Tuning a minibinder against a polyketide cyclase

Our target was a polyketide cyclase from Bacillales.

Target sequence: MAFAEYSVSIRKPVHEIFNFILNGENNKIWRPSVFAVKKETAGDIGFGTKFSQTMKGPFGKSISGDYEISSSETDKKISFKVISGPARPSGNYVFENDGDETQVTFSLSYKPSGLAKLMDPMINKQMQLETAMLVNVKKHLES

Starting binder: NEEEKEELLERYHYYVMMREENLFEKIEEVEKSSDENESIIEKKREVAKEAIESYKAIDKMEKIVKKRLKELEEEEEEENQ

In silico complex, binder last:
Amino acid sequence: MAFAEYSVSIRKPVHEIFNFILNGENNKIWRPSVFAVKKETAGDIGFGTKFSQTMKGPFGKSISGDYEISSSETDKKISFKVISGPARPSGNYVFENDGDETQVTFSLSYKPSGLAKLMDPMINKQMQLETAMLVNVKKHLES
Amino acid sequence: NEEEKEELLERYHYYVMMREENLFEKIEEVEKSSDENESIIEKKREVAKEAIESYKAIDKMEKIVKKRLKELEEEEEEENQ
């Protein structure tokens, strides 16, 4: 089982941060690994909303990373699952309001099967790098 | 400076993604066969060896990246004094 998480404190109201992250089309602003992203489902963003997402891969190759919102608790938690690509982790954003600051925790988990279990340390490293990009949300919103 | 640190981390991230993607492709190839003959067993053994080698390569690269990040932080501190 591979797992990684990263936390950041952002000097903004929780509602502003929550809505910024909930809109997956904003991912290209704060995740340098994202090449393109688009909302594919109609209506308000919430349970069942799907985003088509393309990640930058080696040597200019694109990697598919489509995902679906699996739950949304306003100003508290967003859960999602990756539904395309080679690795399909699940993820969570947890929001804790503390006065003028909001603590945001971004976590990823992945349970490989078969020979992919040998890749746990590498998958862990990759997910550590992905979750650490959350610092860019802080940089963007506080700029 | 901050841009150099960001570029270094992105290149390291890309290196990790590259090694990971290569292994996933090889694992998928050997696991799509339902047969457990000697040839498939040997190929699975080779993939396992490569996974170990890839992690060692990533670990070595991480040490280089951490050393360079520390150097860039020291340069930044000198400029701010």

Every structure and every change in binding you will meet here came from prediction, and none from measurement.

We began with E10Y + L23A + F24K, all in the binder's first helix. Glu10 had rested on the target's Pro32, Leu23 on its Met119 and Met122, and Phe24 on its Pro86, Ala87, Tyr110, Met119 and Ile123. The mutant ranked far lower than the starting design, with no reliable placement on the target. Shrinking a leucine and putting a charge in place of an aromatic ring probably cost a good deal of hydrophobic packing.

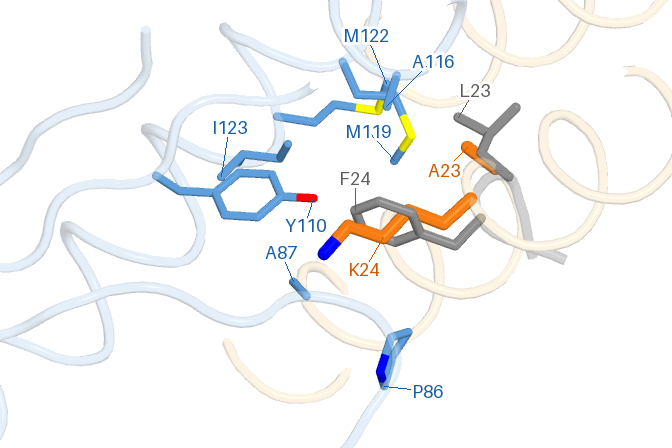
F24K and L23A overlaid on the earlier pose, with old side chains gray, new ones orange, and target residues including Tyr110, Met119 and Met122 blue. These views use one predicted model apiece and draw its polar contacts as dashes; only those that persist from model to model count as bonds in the text.

Next came Y12S + E20Q + F24L. Tyr12 had leaned on the target's Leu129, while Glu20 lay against its Met119, Ile123 and Gln126 and hydrogen-bonded to the Ile123 backbone. Phe24 sat as before. This one also ranked far lower, and its pose was uncertain. Leucine is hydrophobic but may be too small to stand in for the ring, though either other mutation could have been responsible.

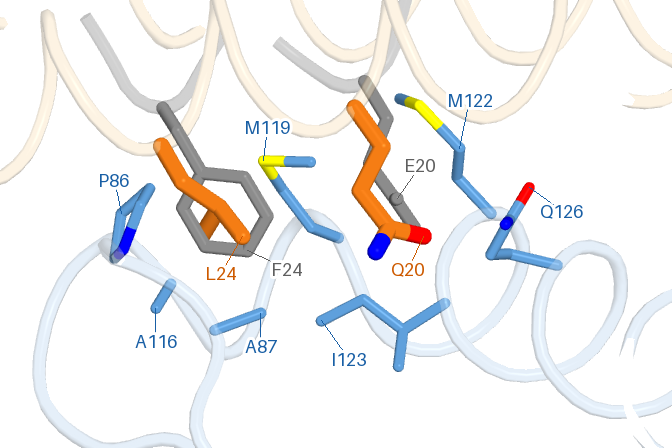
F24L and E20Q beside the target's Pro86, Met119, Ile123 and Gln126.

E20Y + I27M changed that same glutamate along with Ile27, which had nestled against the target's Leu115, Ala116 and Met119. The ranking fell far lower, and no convincing complex emerged. A tyrosine may have crowded the target's helix, or flexible methionine may have fitted less snugly than branched isoleucine.

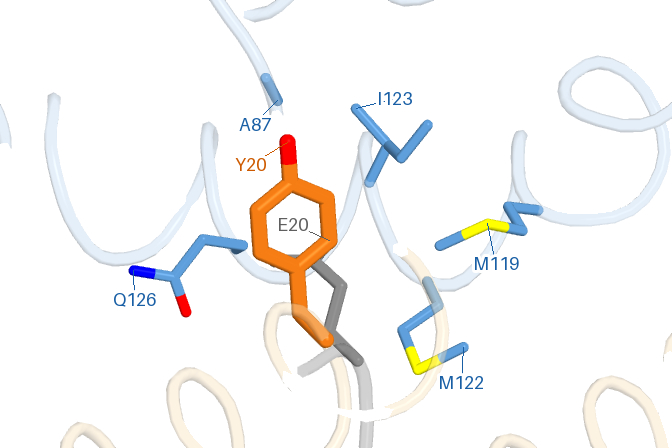
E20Y with the target's Met119, Met122, Ile123 and Gln126.

Then we had V16I + F24L + E62R. Val16 had touched the target's Gln126 and Leu129, Phe24 occupied its hydrophobic patch, and Glu62, in the binder's second helix, formed a salt bridge with the target's Lys125. The mutant ranked far lower and lacked a dependable pose. Arginine would be expected to repel that lysine, and once again the ring at 24 was gone.

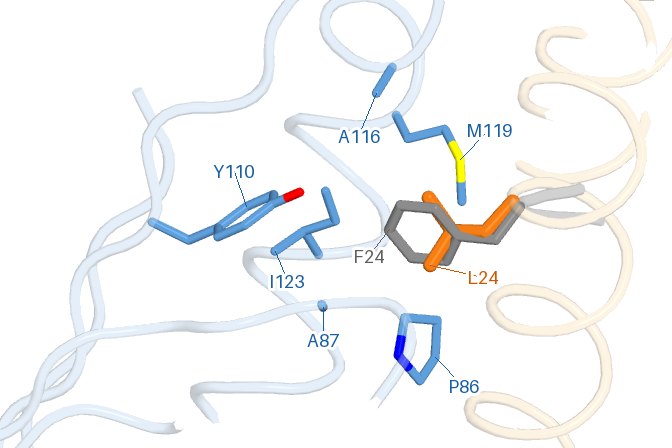
F24L overlaid on the earlier pose, near the target's Pro86, Tyr110 and Met119.

In E20M + I58E, the glutamate beside the target's Gln126 changed together with Ile58, which had packed against the target's Met122. The pair ranked far lower, leaving the binder's position unresolved. One plausible cost was pressing a carboxylate, which prefers water, against a methionine.

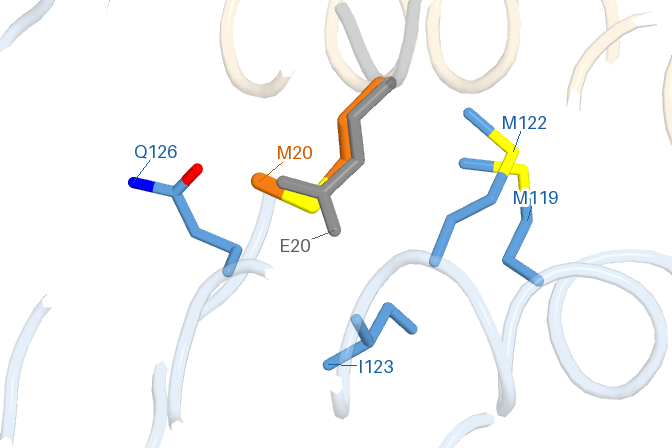
E20M next to the target's Met119, Met122, Ile123 and Gln126.

Now consider Y12Q + V16I + I58V. Tyr12 and Val16 had both met the target's Leu129, Val16 also its Gln126, and Ile58 its Met122. This mutant ranked higher and became the running best, so all three mutations were carried forward. Gln12 still touched Leu129, Val58 kept Met122, and Ile16 now lay against Lys125 and Gln126. The target's Lys125 also gained packing from the binder's Tyr55 and a salt bridge from its Asp59, although Leu23 lost Met122. These modest changes in size may have let both helices settle around the lysine.

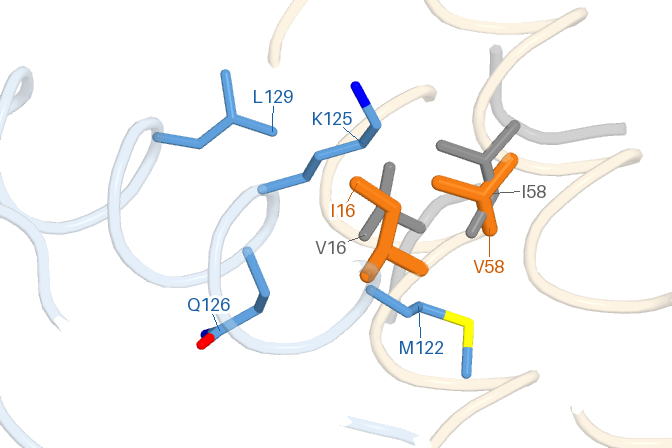
V16I and I58V among the target's Met122, Lys125, Gln126 and Leu129.

On that background came L9F + A48L + S54D. Leu9 had only grazed the target's Leu129 and Ala48 its Leu118, while Ser54 rested on its Met122. The result ranked far lower than the running best, without a trustworthy pose. Aspartate may have been unwelcome beside methionine, or the bulkier residues may have disturbed the binder's own packing.

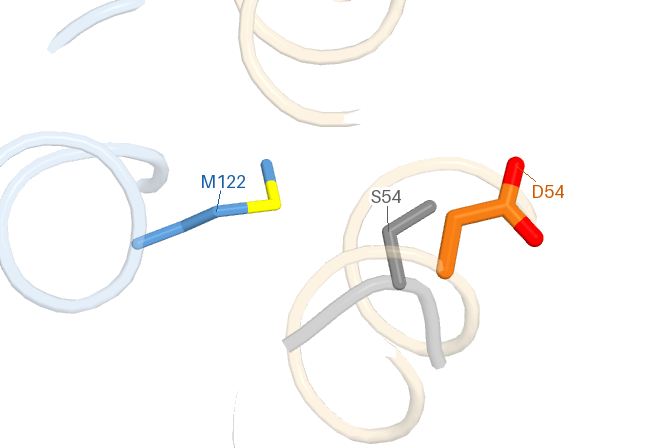
S54D overlaid on the earlier pose, beside the target's Met122.

E2K + I16Y + K44R reached across both helices. Glu2 had paired with the target's Lys139, Ile16 had lain against its Lys125 and Gln126, and Lys44 against its Leu115. It ranked far lower, and the prediction offered no firm arrangement. Arginine for lysine is a mild swap, so the likelier culprits were the reversed charge facing Lys139 and the large ring at 16.

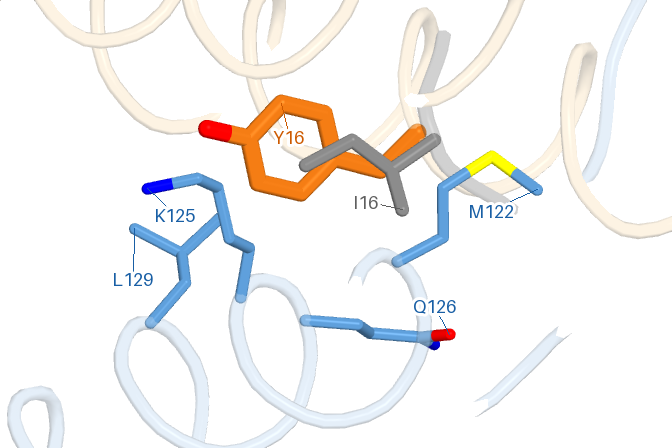
I16Y near the target's Met122, Lys125, Gln126 and Leu129.

With H13N + V58I, we changed a histidine that had hydrogen-bonded to the target's Gln126 and Glu130 and packed on its Leu129 and Met133, plus the valine on its Met122. Here the ranking was far lower and the pose doubtful. Since isoleucine at 58 had been compatible with the starting complex, suspicion fell on asparagine, which has less reach and less packing surface than histidine.

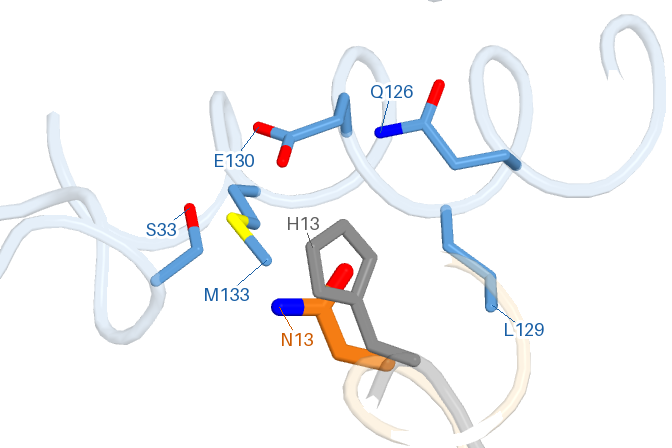
H13N overlaid on the earlier pose, facing the target's Gln126, Leu129, Glu130 and Met133.

The next mutant was E10Q + M17I + E62D. Glu10 had sat on the target's Pro32, Met17 had brushed its Met55, Lys56, Ile63 and Gln126, and Glu62 had paired with its Lys125. It ranked about level, and the mutations were not kept. Asp62 preserved the salt bridge, while Gln10 only skimmed Pro32, and Ile17 skimmed Pro58 and Ile63. Elsewhere, the binder's Val47 picked up Leu115, but its Tyr55 and Asp59 let go of Lys125 and its Lys66 came close to that like charge. Gains and losses may simply have cancelled.

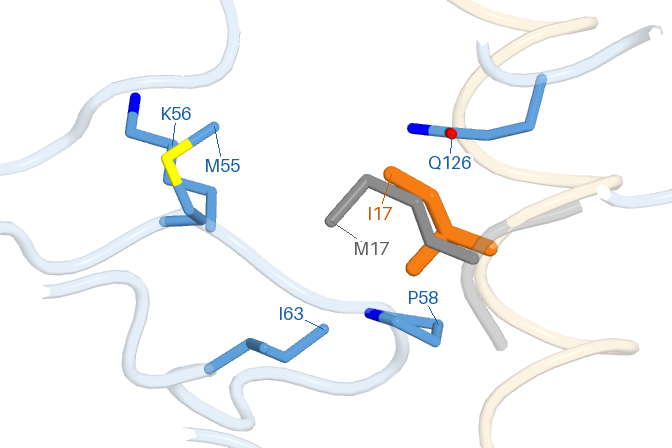
M17I with the target's Met55, Lys56, Pro58, Ile63 and Gln126.

F24D + I27M took us back to the first helix, where Phe24 had covered the target's Pro86, Ala87, Tyr110 and Met119, and Ile27 its Leu115, Ala116 and Met119. This combination ranked far lower and could not be placed with confidence. A short, charged aspartate would be a poor match for such an oily surface, and methionine at 27 had now appeared in two lower-ranking mutants.

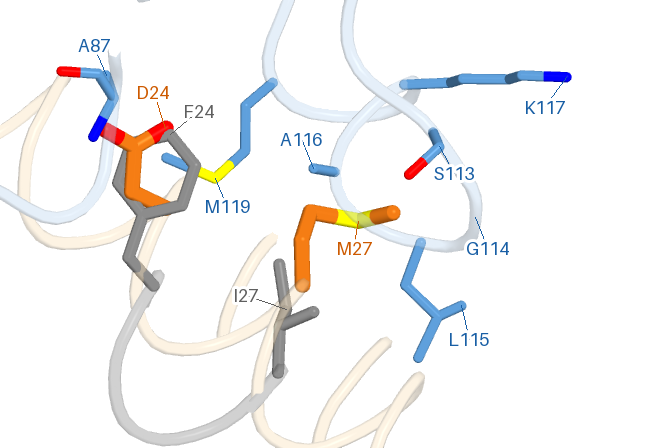
F24D and I27M overlaid on the earlier pose, by the target's Ala87, Leu115, Ala116 and Met119.

Close by were L23Q + I27F. Both original residues had pressed on the target's Met119, with Ile27 also on its Leu115 and Ala116. Again the mutant ranked far lower, with no settled pose. Glutamine brought a polar amide to a hydrophobic contact, and phenylalanine may have been too large for the isoleucine's space.

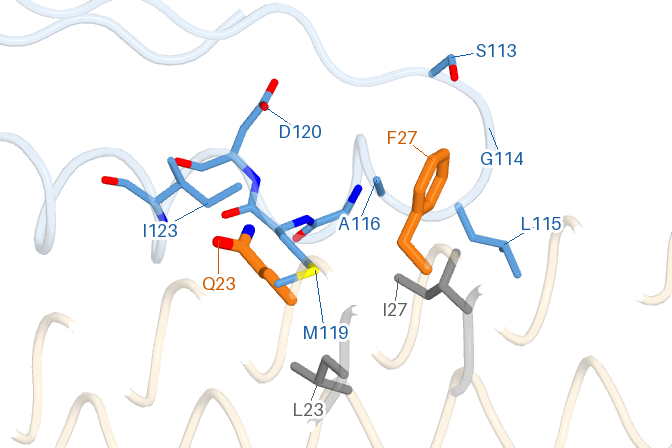
I27F and L23Q overlaid on the earlier pose, along the target's Leu115, Ala116 and Met119.

Y14M + Y55Q replaced two tyrosines. Tyr14 had lain on the target's Lys56 and Gly57, and Tyr55 on its Pro121, Met122 and Lys125. The pair ranked higher and took over as the running best. Met14 made only light contact, but Gln55 stayed on Pro121 and Met122 and added a hydrogen bond to the Met122 backbone. The binder's Glu10 gained a salt bridge to Lys56, and its Ile16 and Leu23 reached Met122, while some contacts dropped away, including Asp59's bridge to Lys125. The new hydrogen bond and a closer fit around Met122 may explain the gain, though neither mutation was tried alone.

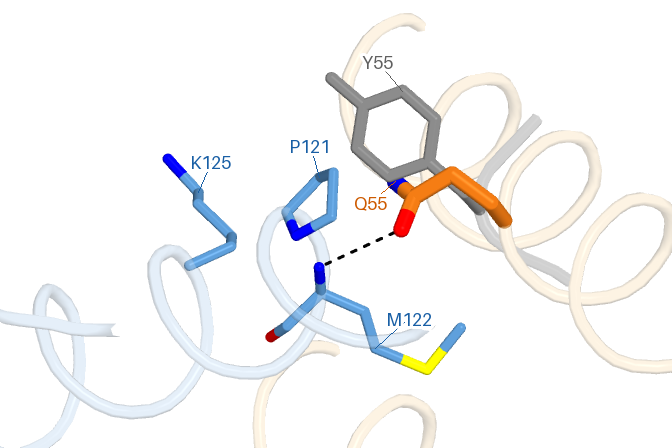
Y55Q against the target's Pro121, Met122 and Lys125.

From there we went to H13Q + E20M + S54N. His13 had hydrogen-bonded to the target's Gln126 and Glu130 and packed on its Leu129 and Met133. Glu20 had lain along its Met119, Met122, Ile123 and Gln126, and Ser54 just reached its Met122. The mutant ranked lower. Met20 and Asn54 kept the same neighbours as their predecessors, but Gln13 retained only the bond to Glu130. As with asparagine earlier, an amide seemed unable to do the histidine's double job of bonding and packing.

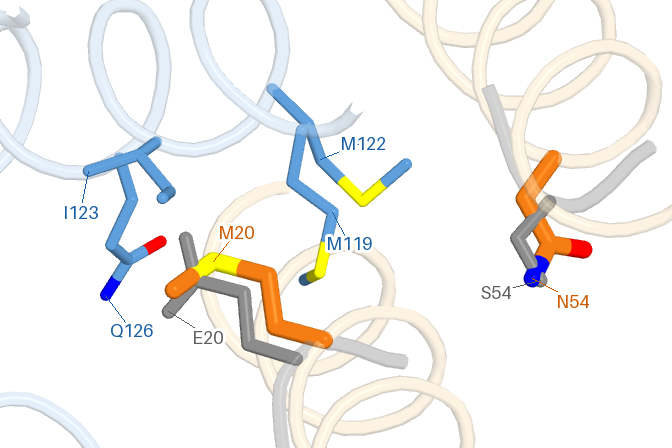
E20M and S54N near the target's Met119, Met122, Ile123 and Gln126.

V47Q + A48V changed adjacent residues in the second helix. Val47 had packed on the target's Leu115, and Ala48 had lightly touched its Leu115 and Leu118. They ranked far lower, with no credible pose to inspect. Glutamine may have spoiled a hydrophobic contact, and this was another lower ranking with something bigger than alanine at 48, perhaps a sign of tight space.

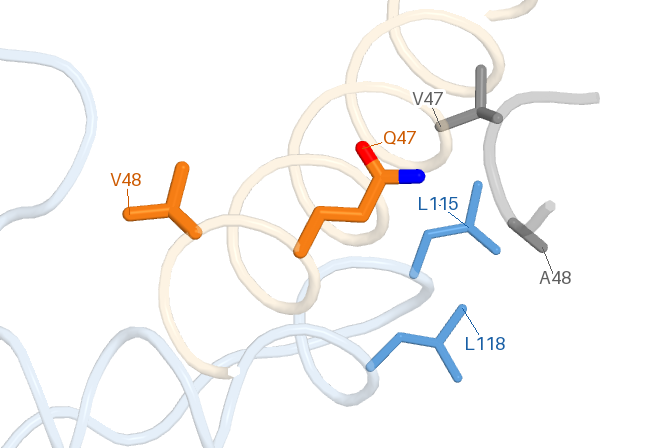
V47Q and A48V overlaid on the earlier pose, beside the target's Leu115 and Leu118.

Then came L9T + Q55L. Leu9 had been at the fringe of the target's Leu129, while Gln55 packed on its Pro121 and Met122 and bonded to the Met122 backbone. The ranking came out far lower, and the binder's placement was unclear. Leucine's side chain cannot make that hydrogen bond. Threonine also favors helices less than leucine does, so either mutation could have mattered.

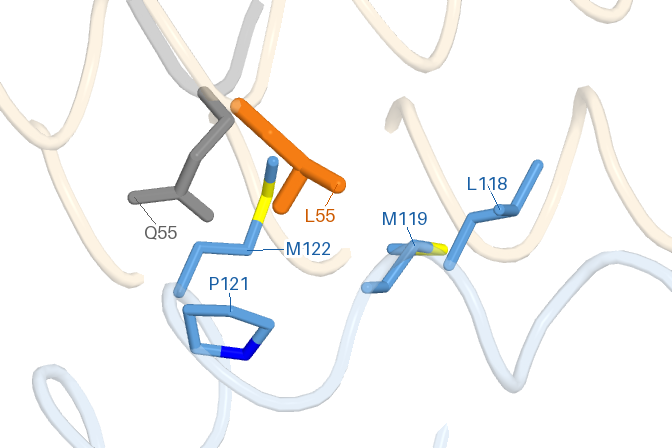
Q55L overlaid on the earlier pose, with the target's Leu118, Met119, Pro121 and Met122.

F24M + N37P + E62D included a loop residue, Asn37, that had no consistent contact with the target. Phe24 had lain on the target's Pro86, Ala87, Tyr110, Met119 and Ile123, and Glu62 had bridged to its Lys125. This mutant ranked far lower. It adopted a different pose, with Met24 on the target's Phe59 and neither Pro37 nor Asp62 in steady contact. Aspartate at 62 had been tolerated before, which pointed toward the lost ring or a loop stiffened by proline.

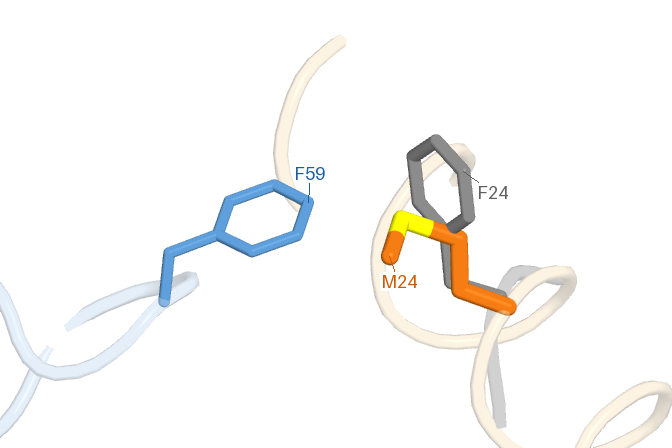
F24M beside the target's Phe59, with the old binder overlaid on the new pose.

Next was M17L + A51I + Q55E. Met17 had packed on the target's Met55 and Ile63, Ala51 on its Leu118, and Gln55 on its Pro121 and Met122, with the backbone hydrogen bond. The mutant ranked higher and became the running best. Leu17 shifted to Pro58 and Gln126, Ile51 spread across Leu115, Leu118 and Met119, and Glu55 kept the glutamine's contacts, including the bond. The binder's His13 gained packing on Gln126 and Glu130 while losing Met133. Isoleucine plausibly filled hydrophobic space that alanine had left open, although the three mutations share the credit.

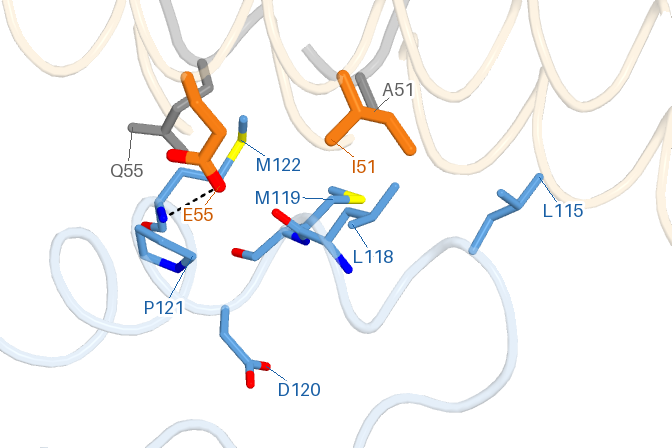
Q55E and A51I along the target's Leu115, Leu118, Met119, Pro121 and Met122.

That mutant was the overall best. It carried Y12Q + Y14M + V16I + M17L + A51I + Y55E + I58V, ranked far higher than the starting design, and had a confidently predicted interface.

Final binder: NEEEKEELLERQHMYILMREENLFEKIEEVEKSSDENESIIEKKREVAKEIIESEKAVDKMEKIVKKRLKELEEEEEEENQ

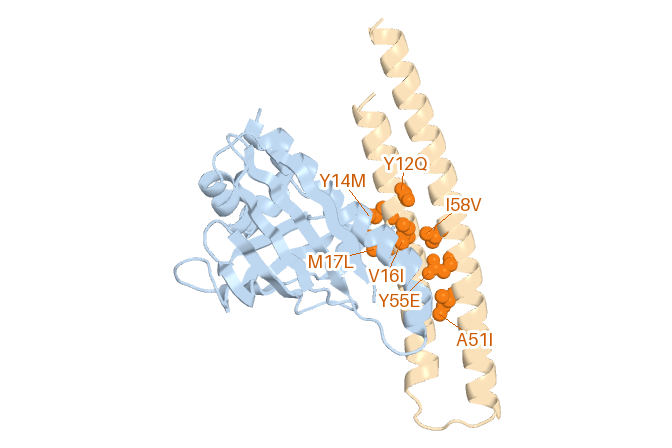
The whole final complex, with the target pale blue, the binder pale orange, and side chains that differ from the start as orange spheres.

So what does this target want? Bearing in mind that the mutations always came in groups, the predictions favored hydrophobic cover for its helical stretch from Leu115 to Met122, supplied by the binder's Leu23, Phe24, Ile27, Val47, Ile51 and Val58. Every mutant that replaced Phe24 or Ile27 ranked far lower, even though Phe24 packed only on Met119 in the final model. Position 16 suited a medium, branched side chain, and position 55 a glutamine or glutamate able to hydrogen-bond to the target's Met122 backbone.

Around that core, the predictions favored keeping the binder's His13 against the target's Gln126, Leu129 and Glu130, and keeping Glu20, whose replacements all appeared in lower-ranking mutants. They also favored acids facing the target's lysines: Glu2 for Lys139, Glu10 for Lys56, and Asp59 and Glu62 for Lys125. The changes to avoid, on this evidence, were positive charges opposite those lysines, polar or charged replacements at 23, 24, 47 and 58, aromatic rings at 16 and 27, and extra bulk at 48.